The target is a DUF4177 domain-containing protein from Chloroflexota.

Target sequence: MTKWEYMYAKAYKEKIEEINGKDVGVFKPQGFLGGIMEGQPEVSEFLEKSGQDGWEVVGICPASEGASYWRLILKRPIS

Starting nanobody, numbered sequentially along the chain: QVQLVESGGGSVQAGGSLRLSCAASGVTSSILNMGWFRQAPGKQREFVAAINLKDGITYYADSVKGRFTITRDNAKNTMYLQMDSLKPEDTAVYYCNAYAPWEAGFVLNYWGQGTQVTVSS

Structure prediction before any mutation:
Amino acid sequence: MTKWEYMYAKAYKEKIEEINGKDVGVFKPQGFLGGIMEGQPEVSEFLEKSGQDGWEVVGICPASEGASYWRLILKRPIS
Amino acid sequence: QVQLVESGGGSVQAGGSLRLSCAASGVTSSILNMGWFRQAPGKQREFVAAINLKDGITYYADSVKGRFTITRDNAKNTMYLQMDSLKPEDTAVYYCNAYAPWEAGFVLNYWGQGTQVTVSS
């Protein structure tokens, strides 16, 4: 029997802001503060990389924060 | 997942000292950076201090340099913030944070629940 795990993402326009309720970015070890998150990934980059790890989008919906906010739900088999 | 638990907050008179602790649990071997932020009532959350867990290099906001010292205990996955020469403007809720990798090369920022620090004149 196939079991599934889920990932929930929040986007603003074309940028992913959160994954599973946590701020997301690209770690810059040589950055101003010696390794803080900088830059939010593009939705297209997020989808491409997540797909390579077996994630499939199963839903999208508008978010109540405003017209440019939206959410993505992804799933992946774990068994 | 990474969980963070702060402790050591409290009330102290100006000129006094406090030591905050942040204990990390869960998938802690992947943590890249740990730090402290603070938020006073009516203000935005601001950076206080951070430590890179690979090289041990520390970073401080200008407002706390020379007064605050961030350290870690590798054996206990615990980070400390020694706060000396405290001023009333240091009054805030102090939050521990950690940056740790998520799949596909993304990094997530994990936060603790916060601990209140109150400095009276």

All structures and binding outcomes here come from a model, and none has been measured.

## Variant 1

Problem: How does the starting nanobody respond to Y59T in CDR2 with L108R and Y110F in CDR3?

Solution: Predicted binding is greatly reduced, and the model cannot place the variant reliably. Originally, binder L108 rests against target I19, K22 and V24, binder Y110 meets that same lysine, and binder Y59 only grazes target F32. Arginine may be repelled by the lysine, but the mutations' effects cannot be separated. The starting design remains the incumbent, the best so far and the basis for the next variant.

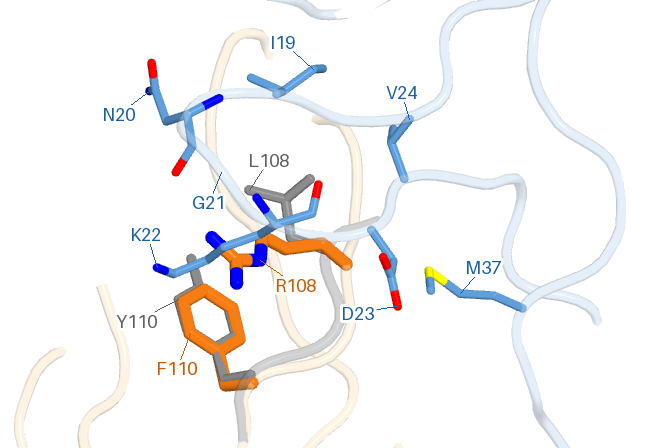
L108R and Y110F are laid onto the earlier pose near target I19, K22 and V24, with old side chains gray, new ones orange and target residues blue. Here and below, any dashes link polar atoms that lie close in one sampled model; a bond that most other predictions lack is treated as absent in the text.

## Variant 2

Problem: What does removing a CDR3 charge with E103N do?

Solution: Computed binding goes down. Binder E103, although near the like-charged target D53, forms a salt bridge with target R76 and a hydrogen bond to W55. The variant has no dependable structure, but asparagine's inability to keep the salt bridge is a plausible cause.

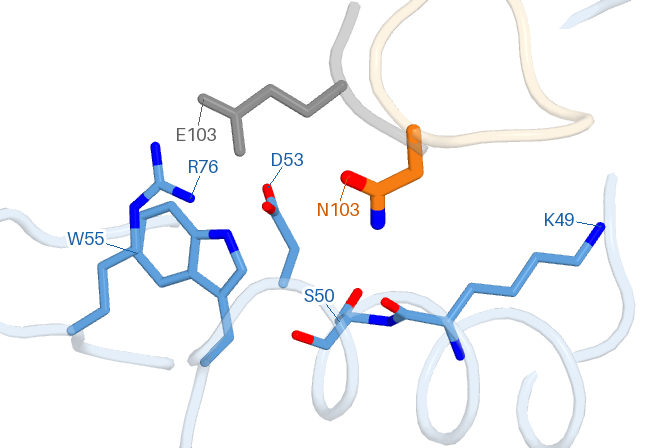
E103N is shown with target D53, W55 and R76.

## Variant 3

Problem: F106Y adds a hydroxyl to a CDR3 ring. What follows?

Solution: The variant is less likely to bind, by the model, and its placement is uncertain. Binder F106 lies among target V24, P41, F46 and K49. This largely nonpolar site may offer a hydroxyl little in return for shedding water.

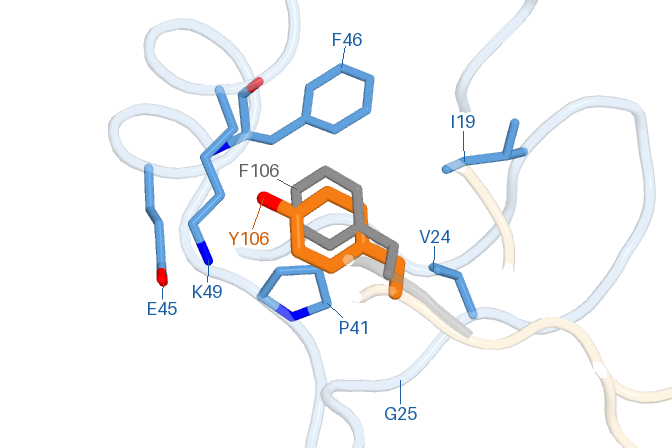
F106Y appears among target V24, P41, F46 and K49.

## Variant 4

Problem: What comes of combining N52S in CDR2 with A104S and N109D in CDR3?

Solution: Computed binding drops steeply, leaving no clear binding mode. In the incumbent, binder N52 has no lasting contact, A104 meets target K49 and D53, and binder N109 touches target D23 and M37. A new negative charge beside D23 is one suspect, though it is not isolated here.

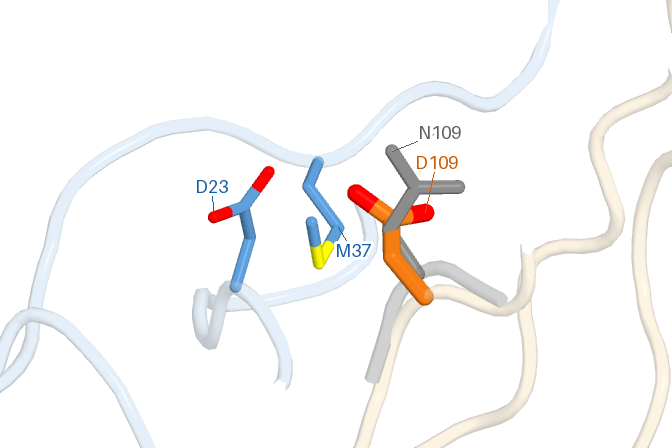
N109D is laid onto the earlier pose beside target D23 and M37.

## Variant 5

Problem: What happens when A104W puts a large aromatic side chain into CDR3?

Solution: The mutation is predicted to boost binding, and this variant becomes the incumbent. Alanine touches target K49 and hydrogen-bonds through its backbone to D53. Tryptophan reaches target M7, F46, K49, S50, D53 and W55, with hydrogen bonds to K49 and D53. Filling this space beside the target's helix apparently outweighs the loss of binder E103's bonds to target W55 and R76.

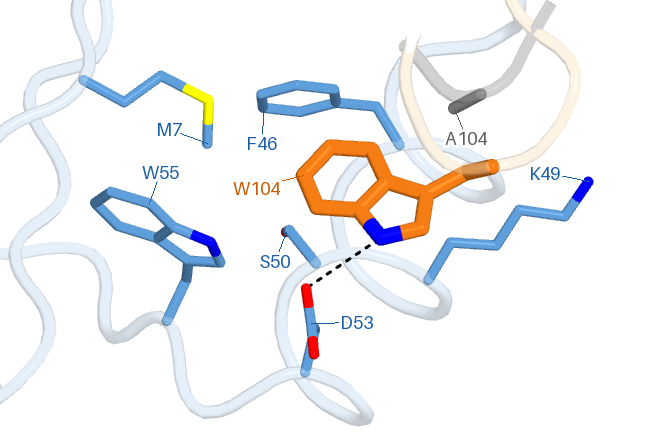
A104W is shown with target M7, F46, K49, S50, D53 and W55.

## Variant 6

Problem: With W104 in place, how do the smaller CDR3 residues of Y99L, L108G and Y110S fare?

Solution: Predicted binding is much reduced. Binder Y99 had rested on target V26, L108 on target K22 and V24, and Y110 on target K22. Their replacements merely brush the surface, and the binder's framework also loses contacts, F37 with target F27 and F47 with target P29. The combined loss of packing is the likely cause.

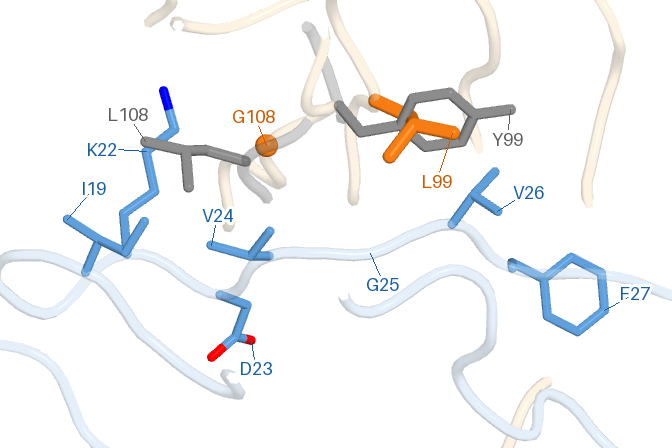
L108G and Y99L appear with target K22, V24, V26 and F27.

## Variant 7

Problem: What does N109D do on its own?

Solution: It is predicted to diminish binding severely, and no reliable complex emerges. Binder N109 lies against target D23 and hydrogen-bonds to the backbone of D23 and G25. Aspartate lacks the amide's hydrogen-bond donor and probably repels D23 as well.

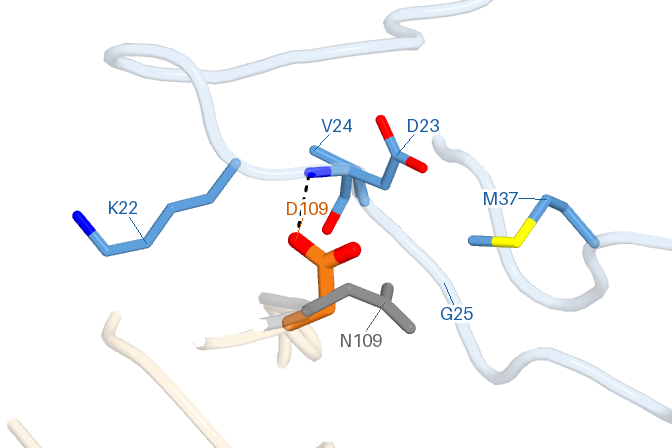
N109D is shown beside target D23, G25 and M37.

## Variant 8

Problem: How does a small polar residue, introduced by W104S, compare with tryptophan?

Solution: Computed binding goes down. Serine still hydrogen-bonds to target K49 and D53 but no longer reaches M7, F46, S50 or W55. The nanobody shifts, and its framework leaves target F27 and P29. Hydrogen bonds alone seem a poor substitute for the ring's broad packing.

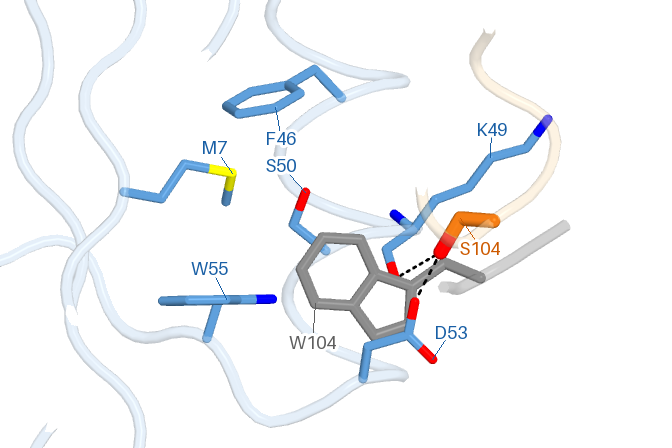
W104S appears with target M7, F46, K49, D53 and W55.

## Variant 9

Problem: F106M trades a ring for a flexible nonpolar chain. What is the result?

Solution: Predicted binding is reduced. Methionine keeps contact with target I19 and P41 and adds V24, but gives up F46 and K49. Binder Y99 gains a hydrogen bond, while binder W104 and N109 lose bonds to target K49 and D23, respectively. Part of the cost may therefore lie elsewhere in the loop.

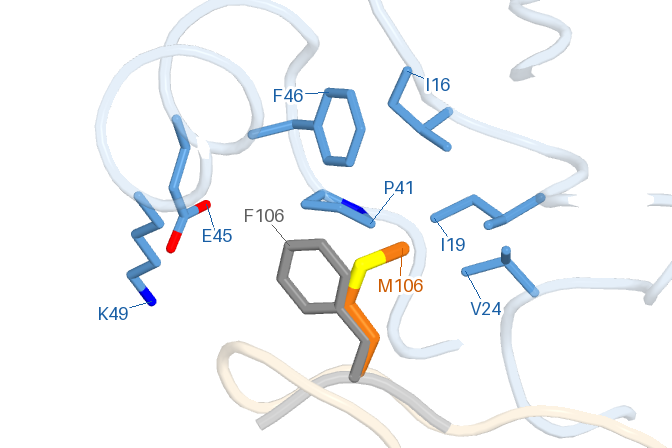
F106M is shown among target I19, V24, P41, F46 and K49.

## Variant 10

Problem: What is the joint effect of Y59F, W104Q and Y110D?

Solution: By the model, this variant is far less likely to bind, and it finds no settled position. Glutamine removes the ring that spans target M7, F46 and W55, and aspartate replaces the ring against target K22. Binder Y59 only skims target P29, so the CDR3 mutations are the likelier causes.

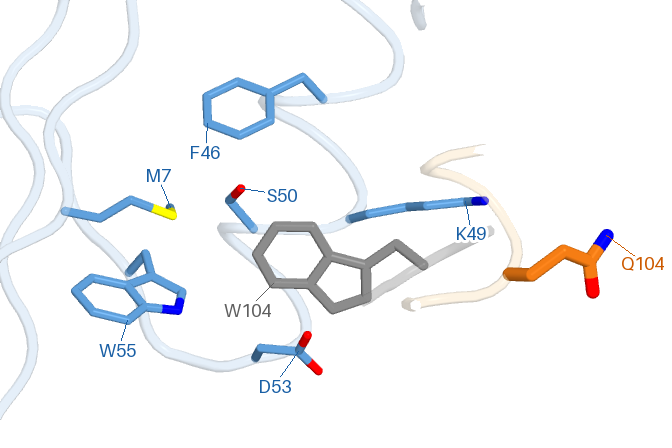
W104Q appears with target M7, F46, K49, D53 and W55.

## Variant 11

Problem: How does enlarging binder position 108 with L108Y affect the design?

Solution: Computed binding falls sharply. Tyrosine retains leucine's contacts with target K22 and V24 and adds I19, yet neighboring binder N109 loses hydrogen bonds to the backbone of target D23 and G25. The bulkier ring may gain its contact by pushing the loop out of alignment.

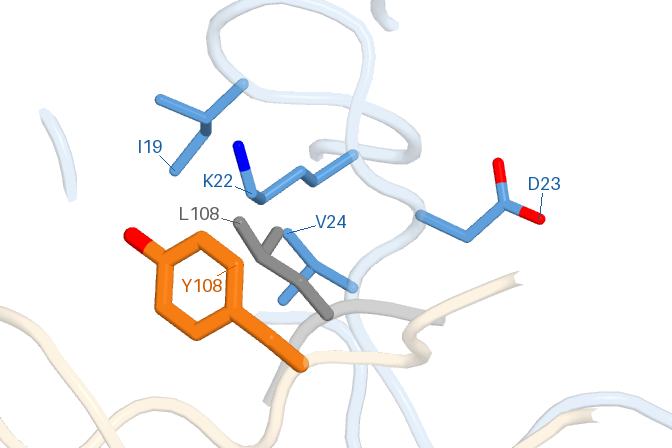
L108Y is shown against target I19, K22, D23 and V24.

## Variant 12

Problem: What happens when W104K introduces a positive charge?

Solution: The mutation is predicted to diminish binding greatly, with no trustworthy placement. Lysine could in principle pair with target D53, but it would also sit near target K49. Its slender chain is unlikely to cover target M7, F46 and W55 as tryptophan does.

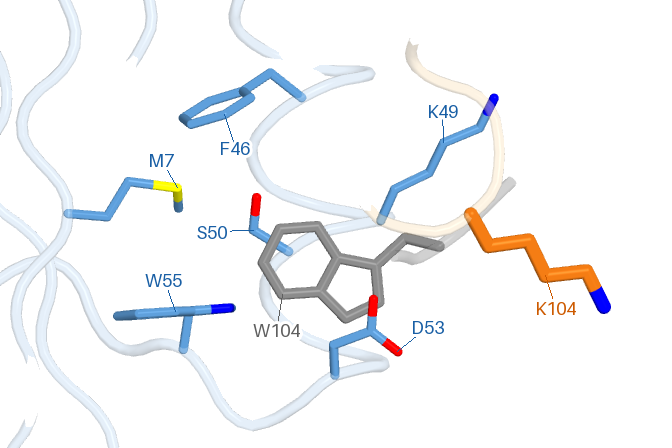
W104K appears among target M7, F46, K49, D53 and W55.

## Variant 13

Problem: How do L108Q and Y110F fare together?

Solution: Predicted binding is reduced. Glutamine keeps contact with target K22 but loses V24, and phenylalanine does not hold tyrosine's contact with K22. The nanobody moves, its F47 leaving target F27 and P29 for L33. Either mutation could be loosening this end of CDR3.

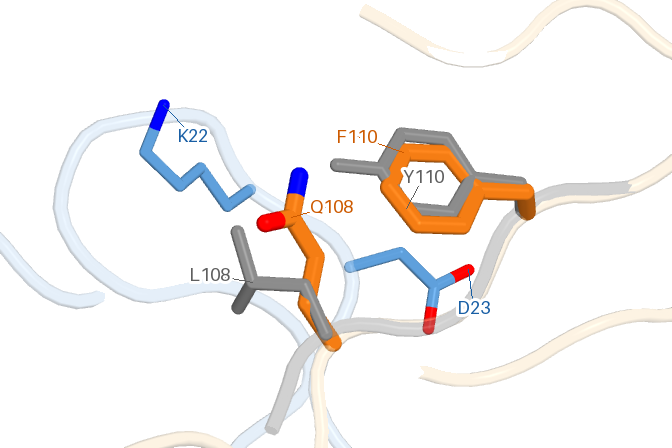
L108Q and Y110F are shown near target K22 and D23, with the old binder laid onto the new pose.

## Variant 14

Problem: What follows when N109L replaces an amide with a hydrocarbon?

Solution: The model finds the variant less likely to bind. Leucine preserves the backbone-to-backbone bond with target D23 and touches I36, but its side chain cannot hydrogen-bond to D23 or G25. The binder shifts and its framework contacts rearrange, suggesting that the amide helps position the loop.

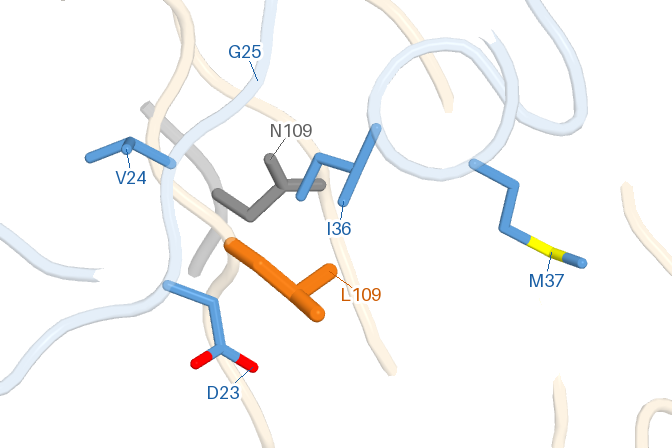
N109L appears with target D23, G25 and I36.

## Variant 15

Problem: What do the CDR3 mutations Y99E and W102F do as a pair?

Solution: Predicted binding is improved, and both pass into the new incumbent. Binder E99 keeps tyrosine's contact with target V26 and adds a hydrogen bond to the backbone of target F27. Binder F102 covers target M7 and I19 as tryptophan did, while binder W104 loses its backbone bond to target K49. A carboxylate is a good partner for a backbone NH, which may help, but neither mutation is tested alone.

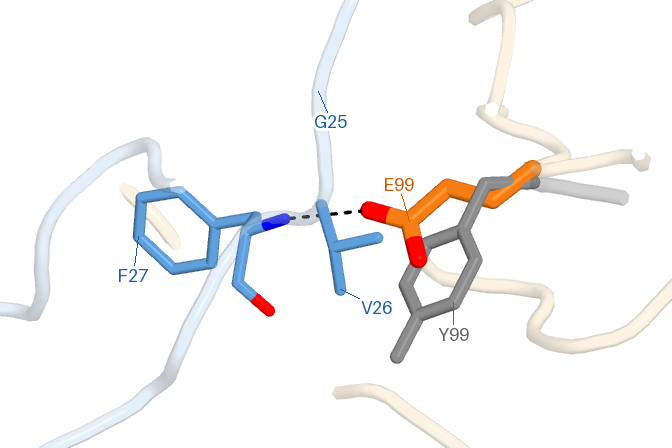
Y99E is shown beside target G25, V26 and F27.

## Variant 16

Problem: How does L53R in CDR2 affect the new incumbent?

Solution: Computed binding goes down. Neither leucine nor arginine touches the target consistently, so the contacts do not explain the result.

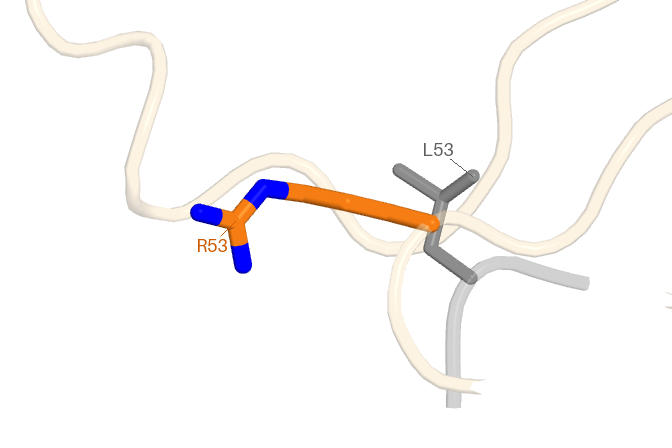
L53R is shown with no target residue close enough to draw.

## Variant 17

Problem: What comes of making P101L, F106L and N109Q together in CDR3?

Solution: The combination is predicted to boost binding and becomes the incumbent. Binder position 101 has no stable contact before or after. Binder L106 retains target P41 but gives up I19, E45, F46 and K49. Binder Q109 keeps the backbone pairing with target D23 and the hydrogen bond to G25, loses the side-chain bond to D23, and reaches target M37. Glutamine's extra length may help, though this variant alone cannot assign credit.

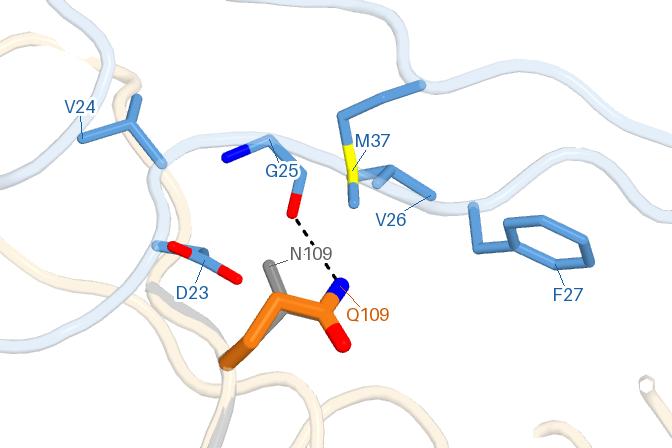
N109Q appears with target D23, G25 and M37.

## Variant 18

Problem: What if Q109N restores asparagine while binder L101 and L106 stay?

Solution: Predicted binding is sharply reduced. Residue 109 leaves target D23, G25 and M37 and instead bonds through its backbone to target R76. In the shifted complex, binder W104 loses target M7, S50 and D53. The longer amide thus matters in this version of the loop, perhaps as an anchor, even though asparagine held the site in earlier designs.

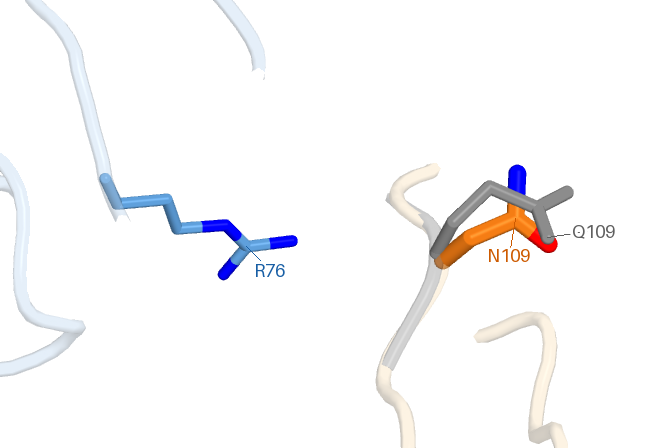
Q109N is shown with target R76, the old binder laid onto the new pose.

## Variant 19

Problem: How does the incumbent respond to N33A in CDR1 with Y110P in CDR3?

Solution: Computed binding goes down steeply, and the binding mode becomes uncertain. Binder N33 makes only glancing contact with target V26, whereas binder Y110 leans on target K22. Proline removes that aromatic ring and may distort the backbone beside binder Q109, although N33A could also contribute.

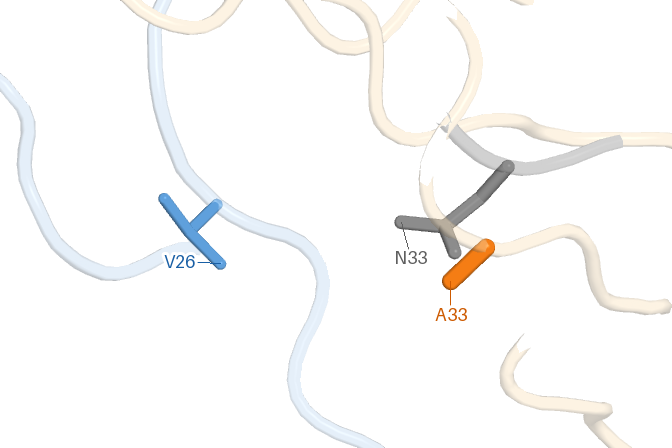
N33A appears near target V26.

## What the predictions favor

The best design is variant 17, which carries Y99E, P101L, W102F, A104W, F106L and N109Q. Its predicted binding is greatly improved over the start, and its interface is modelled with confidence.

Final sequence: QVQLVESGGGSVQAGGSLRLSCAASGVTSSILNMGWFRQAPGKQREFVAAINLKDGITYYADSVKGRFTITRDNAKNTMYLQMDSLKPEDTAVYYCNAEALFEWGLVLQYWGQGTQVTVSS

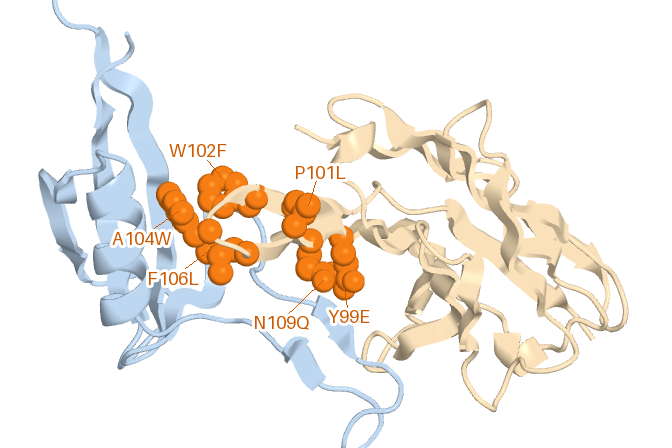
The whole final complex is shown with the target pale blue, the binder pale orange and side chains that differ from the start as orange spheres.

The predictions favor an interface carried by CDR3. Binder position 104 does best with tryptophan, spread across target M7, F46, K49, S50, D53 and W55. Position 109 favors a neutral amide, specifically glutamine in the final loop, which hydrogen-bonds to the backbone of target G25 and touches M37. The backbones of binder V107 and Q109 also pair with those of target G25 and D23.

Around these anchors, the model prefers binder L108 against target K22 and V24, and binder Y110 against target K22. Framework F37 and F47 cover target F27, with F47 also on target P29. Binder E99, bonded to the backbone of target F27, and binder F102, on target M7 and I19, are supported only as a pair. Position 106 appears to suit a nonpolar residue near target P41: phenylalanine outperforms tyrosine and methionine, while leucine, like binder L101, is tested only in combination.

The predictions argue against alanine, serine or lysine at binder position 104, aspartate or leucine at 109, and tyrosine at 108, as well as shrinking 99, 108 and 110 together. E103N is disfavored in the starting design, and L53R is disfavored for no reason the contacts reveal. An added contact is not expected to help if it costs the hydrogen bonds that align CDR3 with target D23 and G25.